Biochemist: The target is a Streptomyces acyl carrier protein: MDRAEIEERVINLLAEAVVVPREDVEDLRTDLREDLGVDSMDYVELITVLERDLGQQVEREELAYVRTVGDVVDLVQRLVSRRDAAAGAAAGTNAAADAPATAAG

The starting binder is an antibody Fv: VH: EVKLHQSGAELVNPGASVKISCKAPGYSFNPDIFEWVKQRPGHGLEWIGEIILRWEFPNYNEKFKDKATFTADTSSNTAYMQLSSLTSDDSAVYYCAKISSGYWGQGTTVTVSS VL: DIELTQSPSSMYASLGERVTITCKASQDINNKLNWFQQKPGKSPKTLIYHASNLADGVPSRFSGSGSGQDYSLIISSLEFEDMGIYYCLQKSFFSSTFGGGTKLELK

Predicted starting complex, target first:
């Protein structure tokens, strides 16, 4: 899945979740809280959906830097890369699970 | 209906600190966000802030950023708020809530003695 | 910060009347508005979340409406137990804000 496909999927996800026209979300500099009115509950729900759909956990250190649509795209790109790395490791070895979020509680 | 249990009333000296606990039942909380609310006698409600329990990730109202500190113990489903450098303006009832779930604590009365 | 202007600040109404309480935000808050009831000496109780969704266990005579900057709480037929103070709360940006409250008294 390339960056452009990730951008399209994130834009569609956010437009649906916030119930706004797609054009309101297409600028990657769009701020989730100030421009789209995303609150903490919407944010947790968004992250939970991404974790479920990609089978990867988001680390708490990553949350501090997710403020814009572009930051969501960057997060999804990292999760896809982790998923793809985990799939490769399952074919040959059990890679040490990177689960600092489960250790942090 | 009250489903969150807060620690008991506090009578404290000016300049002291107090720590209020808020315990949720051990069953599912989704989302896992605890919120804190202040109500002084004869005044309305003020939002102090929130903590995402899963990540122990606080978000403070700027007015309270130097007054309140949020912590959590995810293994016991308990959120904590510490109030520091107490003055008479801090005398109030303090509520915890999971507002989106409709759960509120019974309130904790803090009285700062003169 | 977003300001919420709640109206009226207090009111009297008779049993069976339709009551409307309004909350006006200083900017568009995208339906991120909750309504609460607080009876004397009690914790607040969530009535409405996300502008129009009725919270579990809340009687169907309560409803919420509005969008953008203008929101309303409606009690279709006032009952004795509805006496208390009503608050709106917006949840957007870095901070949530309560309205000033509306004290509802029975005639």
């Amino acid at each position: 899945m390339d960056r452009a496909e990730i951008e399209e999927r994130v834009i569609n996800l956010l437009a649906e979740a916030v119930v706004v026209p797609r054009e309101d979300v297409e600028d990657l500099r769009t701020d989730l809280r100030e421009d789209l009115g995303v609150d903490s509950m919407d944010y947790v729900e968004l992250i939970t959906v991404l974790e479920r759909d990609l089978g990867q956990q988001v680390e708490r250190e990553e949350l501090a830097y997710v403020r814009t649509v572009g930051d969501v795209v960057d997060l999804v790109q990292r999760l896809v890369s982790r998923r793809d790395a985990a799939a490769g490791a399952a074919a040959g070895t059990n890679a040490a699970a990177d689960a600092p979020a489960t250790a942090a509680g | 209906e009250v489903k969150l249990h807060q620690s008991g009333a506090e009578l404290v000296n000016p300049g002291a600190s107090v720590k209020i606990s808020c315990k949720a039942p051990g069953y599912s909380f989704n989302p896992d966000i605890f919120e804190w609310v202040k109500q002084r006698p004869g005044h309305g409600l003020e939002w102090i802030g929130e903590i995402i329990l899963r990540w122990e990730f606080p978000n403070y109202n700027e007015k309270f950023k130097d007054k309140a500190t949020f912590t959590a113990d995810t293994s016991s489903n308990t959120a904590y708020m510490q109030l520091s450098s107490l003055t008479s303006d801090d005398s109030a009832v303090y509520y915890c809530a999971k507002i989106s779930s409709g759960y509120w604590g019974q309130g904790t009365t803090v009285t700062v003695s003169s | 910060d977003i300001e919420l202007t709640q109206s009226p600040s207090s009111m009297y109404a008779s049993l069976g009347e339709r009551v409307t309480i309004t909350c006006k935000a200083s900017q568009d808050i995208n339906n991120k508005l909750n309504w609460f009831q607080q009876k004397p000496g009690k914790s607040p109780k969530t009535l409405i979340y996300h502008a129009s969704n009725l919270a579990d266990g809340v009687p169907s005579r309560f409803s919420g409406s509005g969008s953008g900057q203008d929101y309303s709480l409606i009690i279709s037929s006032l009952e004795f137990e509805d006496m208390g103070i009503y608050y709106c709360l917006q949840k957007s940006f870095f901070s949530s804000t309560f309205g000033g409250g509306t004290k509802l008294e029975l005639k």

How does it sit on the target?

Structural biologist: It has no reliably predicted position. Every effect here comes from comparing modelled interfaces, so structures and outcomes alike are computed rather than measured. Numbering runs sequentially along each chain. Each candidate is compared with the reference, the best design so far.

Biochemist: Does heavy-chain I52F raise, lower or preserve binding?

Structural biologist: It lowers predicted binding. An aromatic ring replaces a branched side chain in CDR-H2, but neither version is placed well enough for contacts to explain the result.

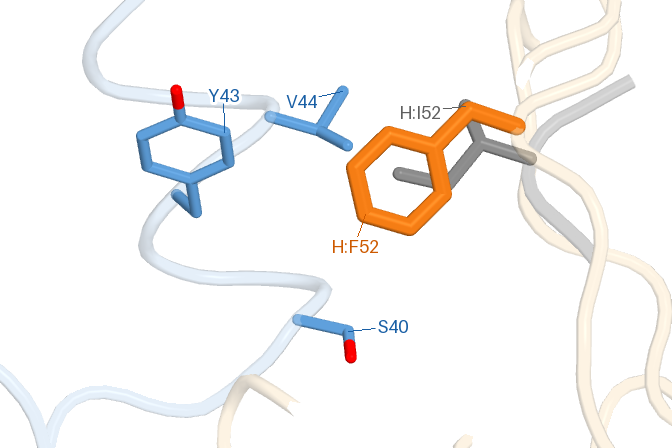
Heavy-chain I52F, with the old side chain gray, the new one orange and target S40, Y43 and V44 blue. The close-ups each come from a single predicted structure, whose polar contacts are dashed; some don't hold up in repeat predictions, and the text doesn't count them.

Biochemist: What does heavy-chain R54H do to binding?

Structural biologist: It weakens modelled binding. Histidine gives this CDR-H2 position a shorter, mostly neutral side chain, though with both poses uncertain I cannot identify a lost partner.

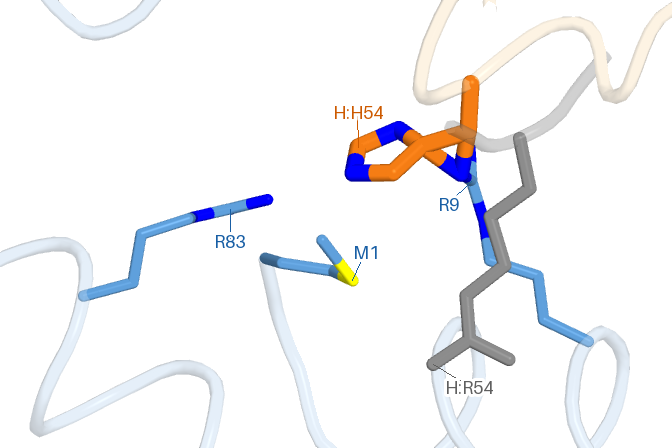
Heavy-chain R54H with target M1, R9 and R83, the old binder overlaid on the new pose.

Biochemist: Is heavy-chain I33S a gain-of-affinity mutation?

Structural biologist: No, it reduces predicted affinity. This CDR-H1 residue becomes small and polar, and there is still no dependable interface to interpret. The starting design remains the reference.

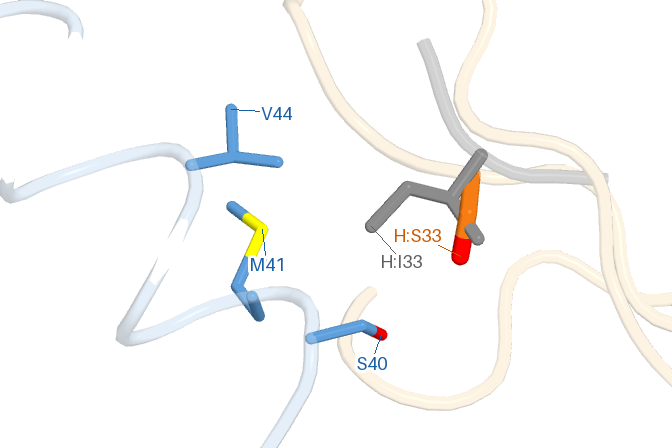
Heavy-chain I33S with target S40, M41 and V44.

Biochemist: Is heavy-chain S100Y expected to increase affinity?

Structural biologist: Yes, an increase is expected, and a well-defined pose emerges. The CDR-H3 tyrosine hydrogen-bonds to target D39 and rests against target M41. Its ring probably supplies reach and nonpolar surface that serine lacks. This candidate becomes the reference.

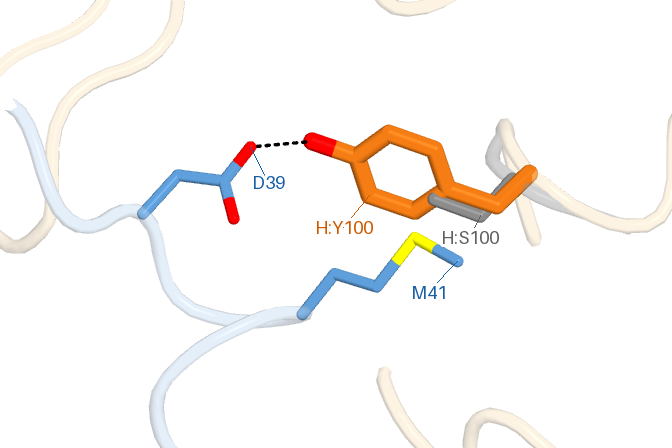
Heavy-chain S100Y with target D39 and M41.

Biochemist: Does heavy-chain R54I raise binding, lower it or leave it alone?

Structural biologist: It lowers computed binding. In the reference, the arginine hydrogen-bonds to target T48 and forms a salt bridge with target E51. Isoleucine's side chain can do neither, which may be why the pose becomes uncertain.

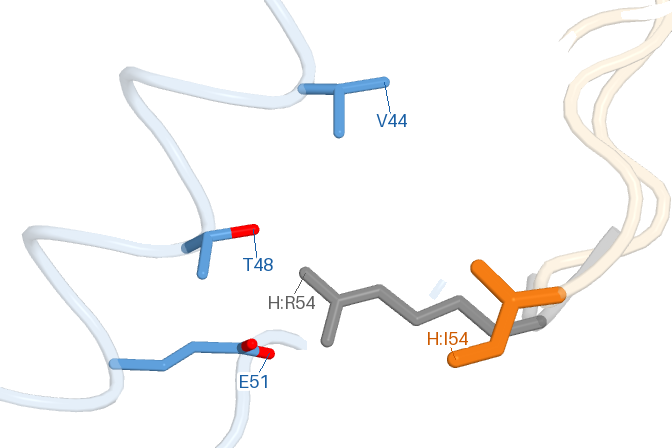
Heavy-chain R54I with target V44, T48 and E51.

Biochemist: How does heavy-chain F57Q affect binding?

Structural biologist: It greatly weakens predicted binding. This CDR-H2 phenylalanine lies against target L63 and A64, a nonpolar patch on a helix. Polar glutamine presumably suits that patch poorly, and the candidate has no clear placement.

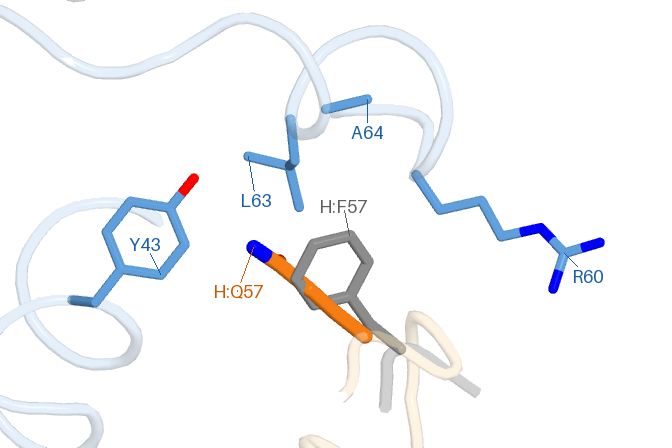
Heavy-chain F57Q with target Y43, R60, L63 and A64.

Biochemist: Does heavy-chain E56D bring a gain in affinity?

Structural biologist: No, modelled affinity falls. The CDR-H2 glutamate holds target R60 through a salt bridge and a backbone hydrogen bond. Aspartate keeps the charge but is one carbon shorter, and the pose turns unreliable, suggesting that reach matters too.

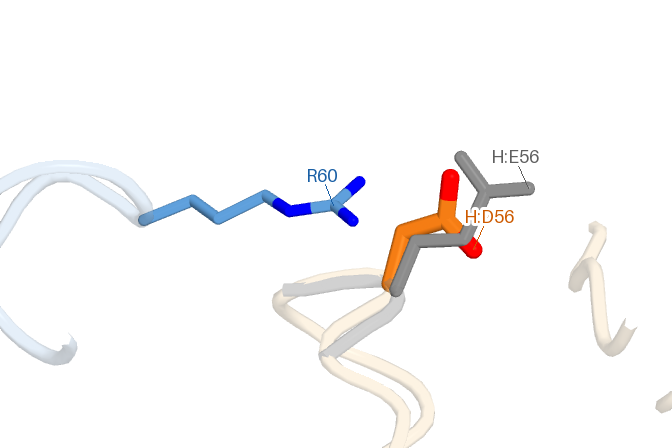
Heavy-chain E56D with target R60.

Biochemist: Should we expect higher affinity from heavy-chain I33L?

Structural biologist: No, a large decrease is expected. Isoleucine nestles against target S40 and V44, whereas leucine leaves the pose unresolved. They are equal in size and both hydrophobic, so the position of the branch probably matters.

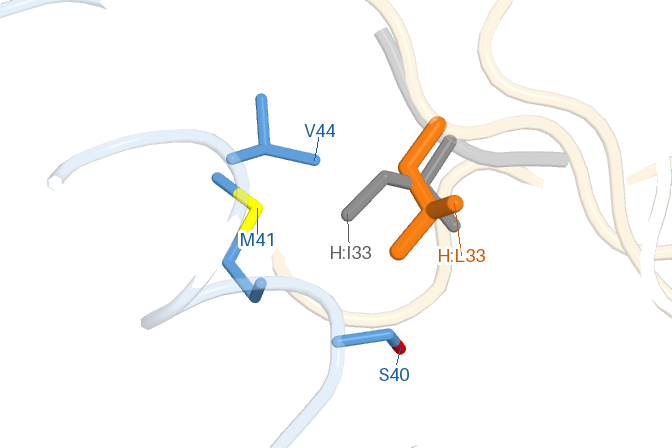
Heavy-chain I33L with target S40, M41 and V44.

Biochemist: Is binding raised, lowered or preserved by heavy-chain P58R?

Structural biologist: It is predicted to be lowered. This CDR-H2 proline only grazes target R60, and arginine finds no consistent partner. Nearby, heavy-chain E56 loses its backbone hydrogen bond to target R60, and heavy-chain F57 comes off target L63. I infer that proline shapes the loop for its neighbours.

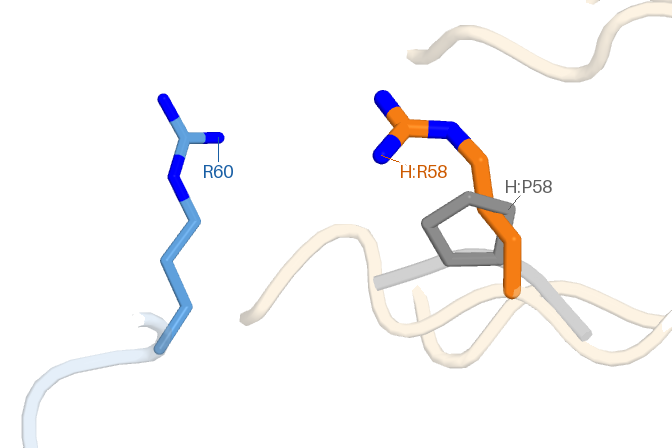
Heavy-chain P58R with target R60.

Biochemist: What happens to binding with heavy-chain R54Y?

Structural biologist: It weakens in the prediction. The arginine's links to target T48 and E51 give way to an uncertain pose. Tyrosine can hydrogen-bond but, like isoleucine and histidine, offers no long, positively charged arm, which may be what this position needs.

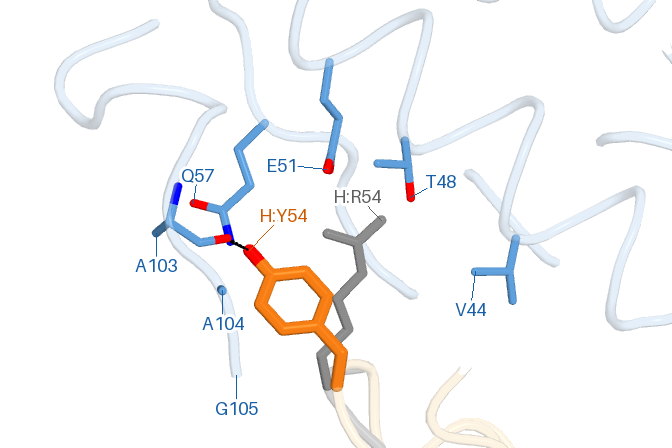
Heavy-chain R54Y with target residues including V44, T48 and E51.

Biochemist: Is heavy-chain I33V an affinity gain?

Structural biologist: No, computed affinity drops. Valine keeps isoleucine's branch point but loses a carbon, and the binder is no longer placed reliably. Together with serine and leucine, this suggests that fitting against target S40 and V44 takes both isoleucine's length and its shape.

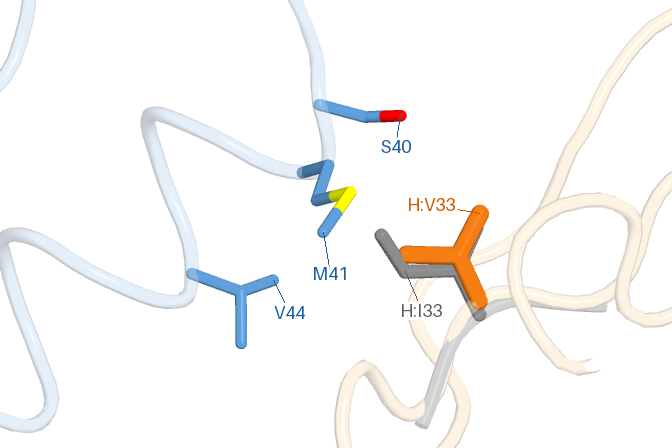
Heavy-chain I33V with target S40, M41 and V44.

Biochemist: Would heavy-chain Y100G be expected to increase affinity?

Structural biologist: No, a steep decrease is expected. Glycine removes the side chain that meets target D39 and M41, and may also loosen CDR-H3. As with serine here, no clear pose forms. The reference still carries only heavy-chain S100Y.

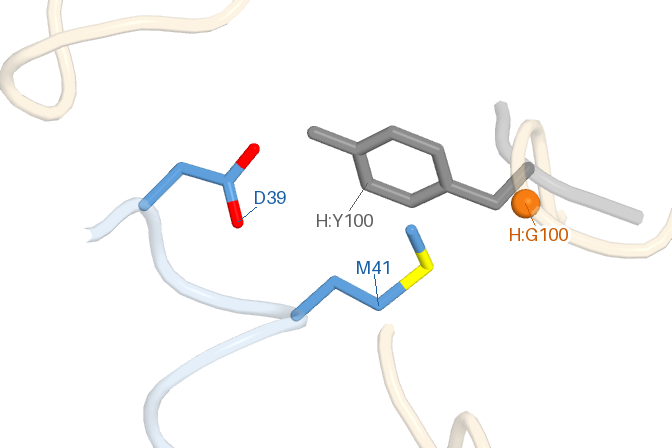
Heavy-chain Y100G with target D39 and M41.

Biochemist: Does light-chain F93L raise, lower or preserve binding?

Structural biologist: It raises predicted binding substantially. In CDR-L3, leucine keeps phenylalanine's contacts with target R33 and Y43 and its backbone-to-backbone hydrogen bond with target V38, while touching target D39 instead of S40.

Heavy-chain P31 gains contact with target V44. Heavy-chain Y100 now leans on target D39 and hydrogen-bonds to the backbone of target S40. Both it and light-chain H50 lose hydrogen bonds to target D39, and light-chain F94 leaves target R33. The smaller side chain may let both chains settle into a better fit. This candidate is the new reference.

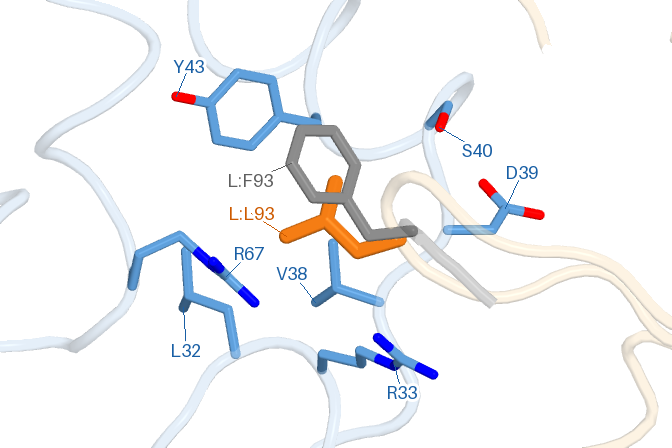
Light-chain F93L with target R33, V38, D39, S40 and Y43.

Biochemist: What does heavy-chain I52F do on this reference?

Structural biologist: It strengthens modelled binding and is carried forward. Isoleucine touches only target V44, while phenylalanine spreads across target S40, Y43 and V44. Light-chain L93 also gains a backbone hydrogen bond to target R33. The same mutation fares worse in the starting design, so the ring probably helps only once other contacts position it against this helix.

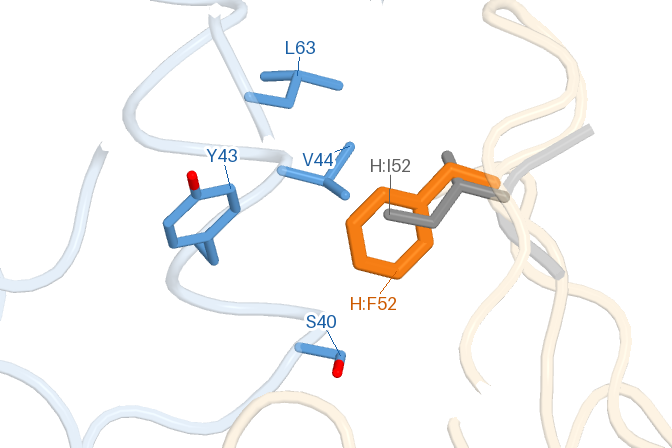
Heavy-chain I52F with target S40, Y43, V44 and L63.

Biochemist: Is light-chain F94I a gain-of-affinity mutation?

Structural biologist: No, it sharply reduces predicted affinity. The CDR-L3 phenylalanine sits against target Y43 and R67, with a backbone hydrogen bond to target S40. Isoleucine contacts only target R33.

Heavy-chain P31 loses target M41, and heavy-chain R54 loses its hydrogen bond to target T48. Heavy-chain Y100 trades packing for a hydrogen bond at target D39, while light-chain H50 picks up target D39 and M41. Such scattered changes suggest that the ring helps orient the whole Fv.

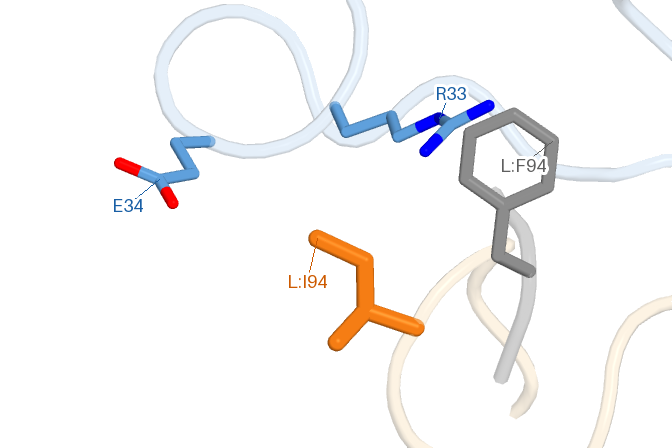
Light-chain F94I with target R33 and E34, the old binder overlaid on the new pose.

Biochemist: Is an increase in affinity expected from light-chain K32S?

Structural biologist: No, a large decrease is expected. This CDR-L1 lysine lies along target D39 and forms salt bridges with target D39 and D42. Serine just brushes target D39, and presumably lacks both the length and the charge to engage that acidic pair.

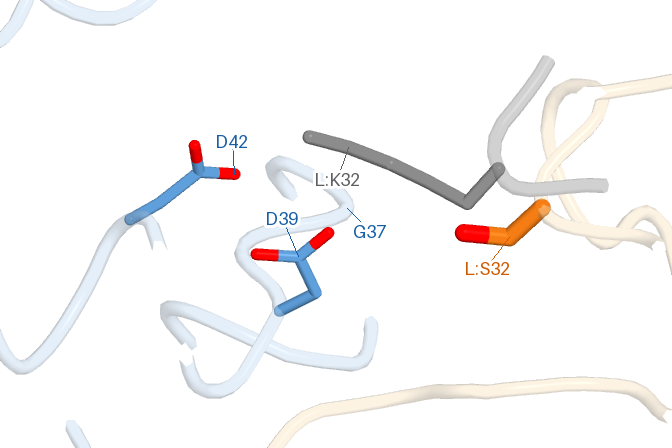
Light-chain K32S with target G37, D39 and D42.

Biochemist: Does binding rise, fall or hold with light-chain L93P?

Structural biologist: Computed binding falls steeply. Proline still touches target R33, V38 and D39, but loses target Y43 and the backbone hydrogen bonds to target R33 and V38. Its constrained backbone and missing amide hydrogen are plausible causes.

Light-chain K32 also loses its salt bridge to target D39. Heavy-chain Y100 stops packing against target D39 and S40, although it and light-chain H50 gain hydrogen bonds to that aspartate.

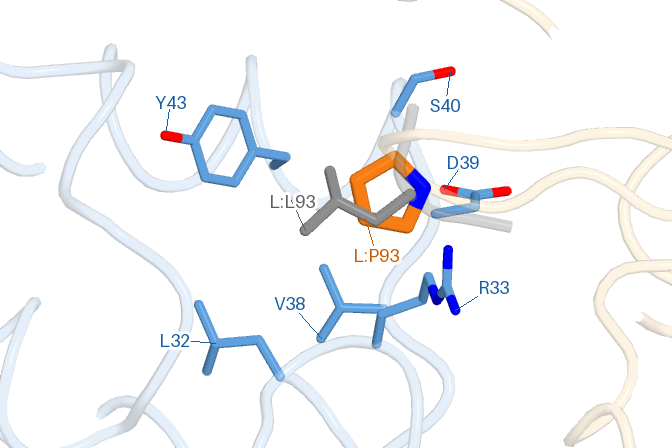
Light-chain L93P with target R33, V38, D39 and Y43.

Biochemist: What does light-chain S92R do to binding?

Structural biologist: It weakens predicted binding. The CDR-L3 serine rests against target R33. Arginine hydrogen-bonds to the backbone of target R33 and E34, and light-chain L93 gains contact with target E34.

However, light-chain K32 loses its salt bridge to target D39, and heavy-chain Y100 loses its packing against target D39 and S40. That tyrosine and light-chain H50 again hydrogen-bond to target D39. The bulkier residue may shift the interface, costing more than its new bonds return. The reference is unchanged.

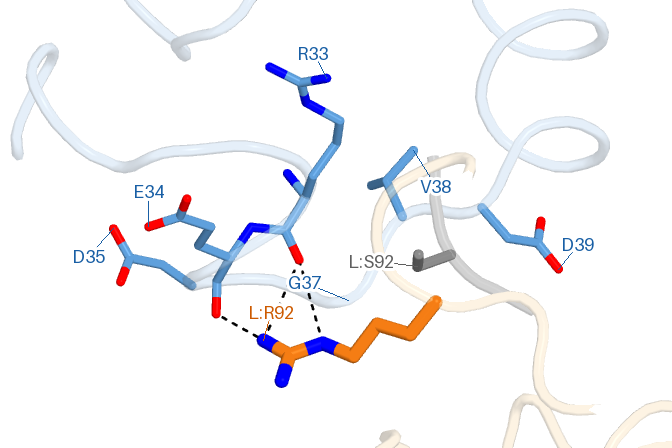
Light-chain S92R with target R33, E34, V38 and D39.

Biochemist: Which design comes out best overall?

Structural biologist: The one carrying heavy-chain S100Y, light-chain F93L and heavy-chain I52F. It is predicted to bind far better than the start, with a confidently modelled interface: VH: EVKLHQSGAELVNPGASVKISCKAPGYSFNPDIFEWVKQRPGHGLEWIGEIFLRWEFPNYNEKFKDKATFTADTSSNTAYMQLSSLTSDDSAVYYCAKIYSGYWGQGTTVTVSS VL: DIELTQSPSSMYASLGERVTITCKASQDINNKLNWFQQKPGKSPKTLIYHASNLADGVPSRFSGSGSGQDYSLIISSLEFEDMGIYYCLQKSLFSSTFGGGTKLELK

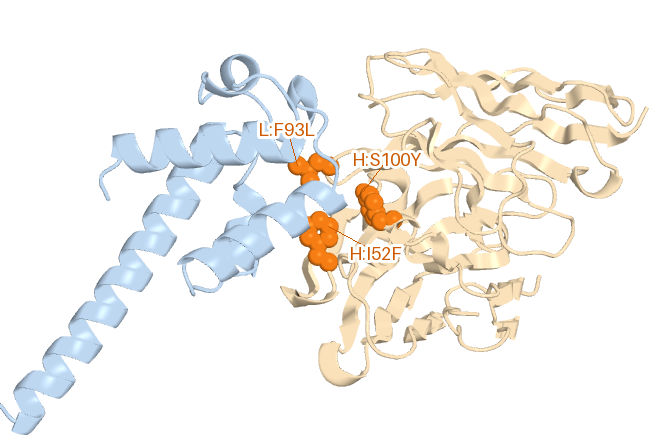
The whole final complex, with the target pale blue, the binder pale orange and side chains that differ from the start as orange spheres.

Biochemist: What does this target want from a binder?

Structural biologist: The predictions favor closely fitted side chains around target D39 to V44. That means heavy-chain Y100 and I33, light-chain L93 with its backbone free to hydrogen-bond, the ring of light-chain F94 and, once the pose is established, heavy-chain F52. Aromatic heavy-chain F57 covers target L63 and A64. Heavy-chain P31, E50 and W55 also make contacts, though no mutation tests them.

Around that core, they favor long side chains of complementary charge: light-chain K32 for target D39 and D42, heavy-chain R54 for target E51, and heavy-chain E56 near target R60, although the final design shows only a backbone hydrogen bond there.

They disfavor shortening or neutralizing those charged residues, reshaping heavy-chain I33, replacing heavy-chain P58, or removing the rings of heavy-chain F57, heavy-chain Y100 and light-chain F94. They also argue against proline at light-chain 93 and arginine at light-chain 92, where new hydrogen bonds do not appear to make up for lost packing and a broken salt bridge.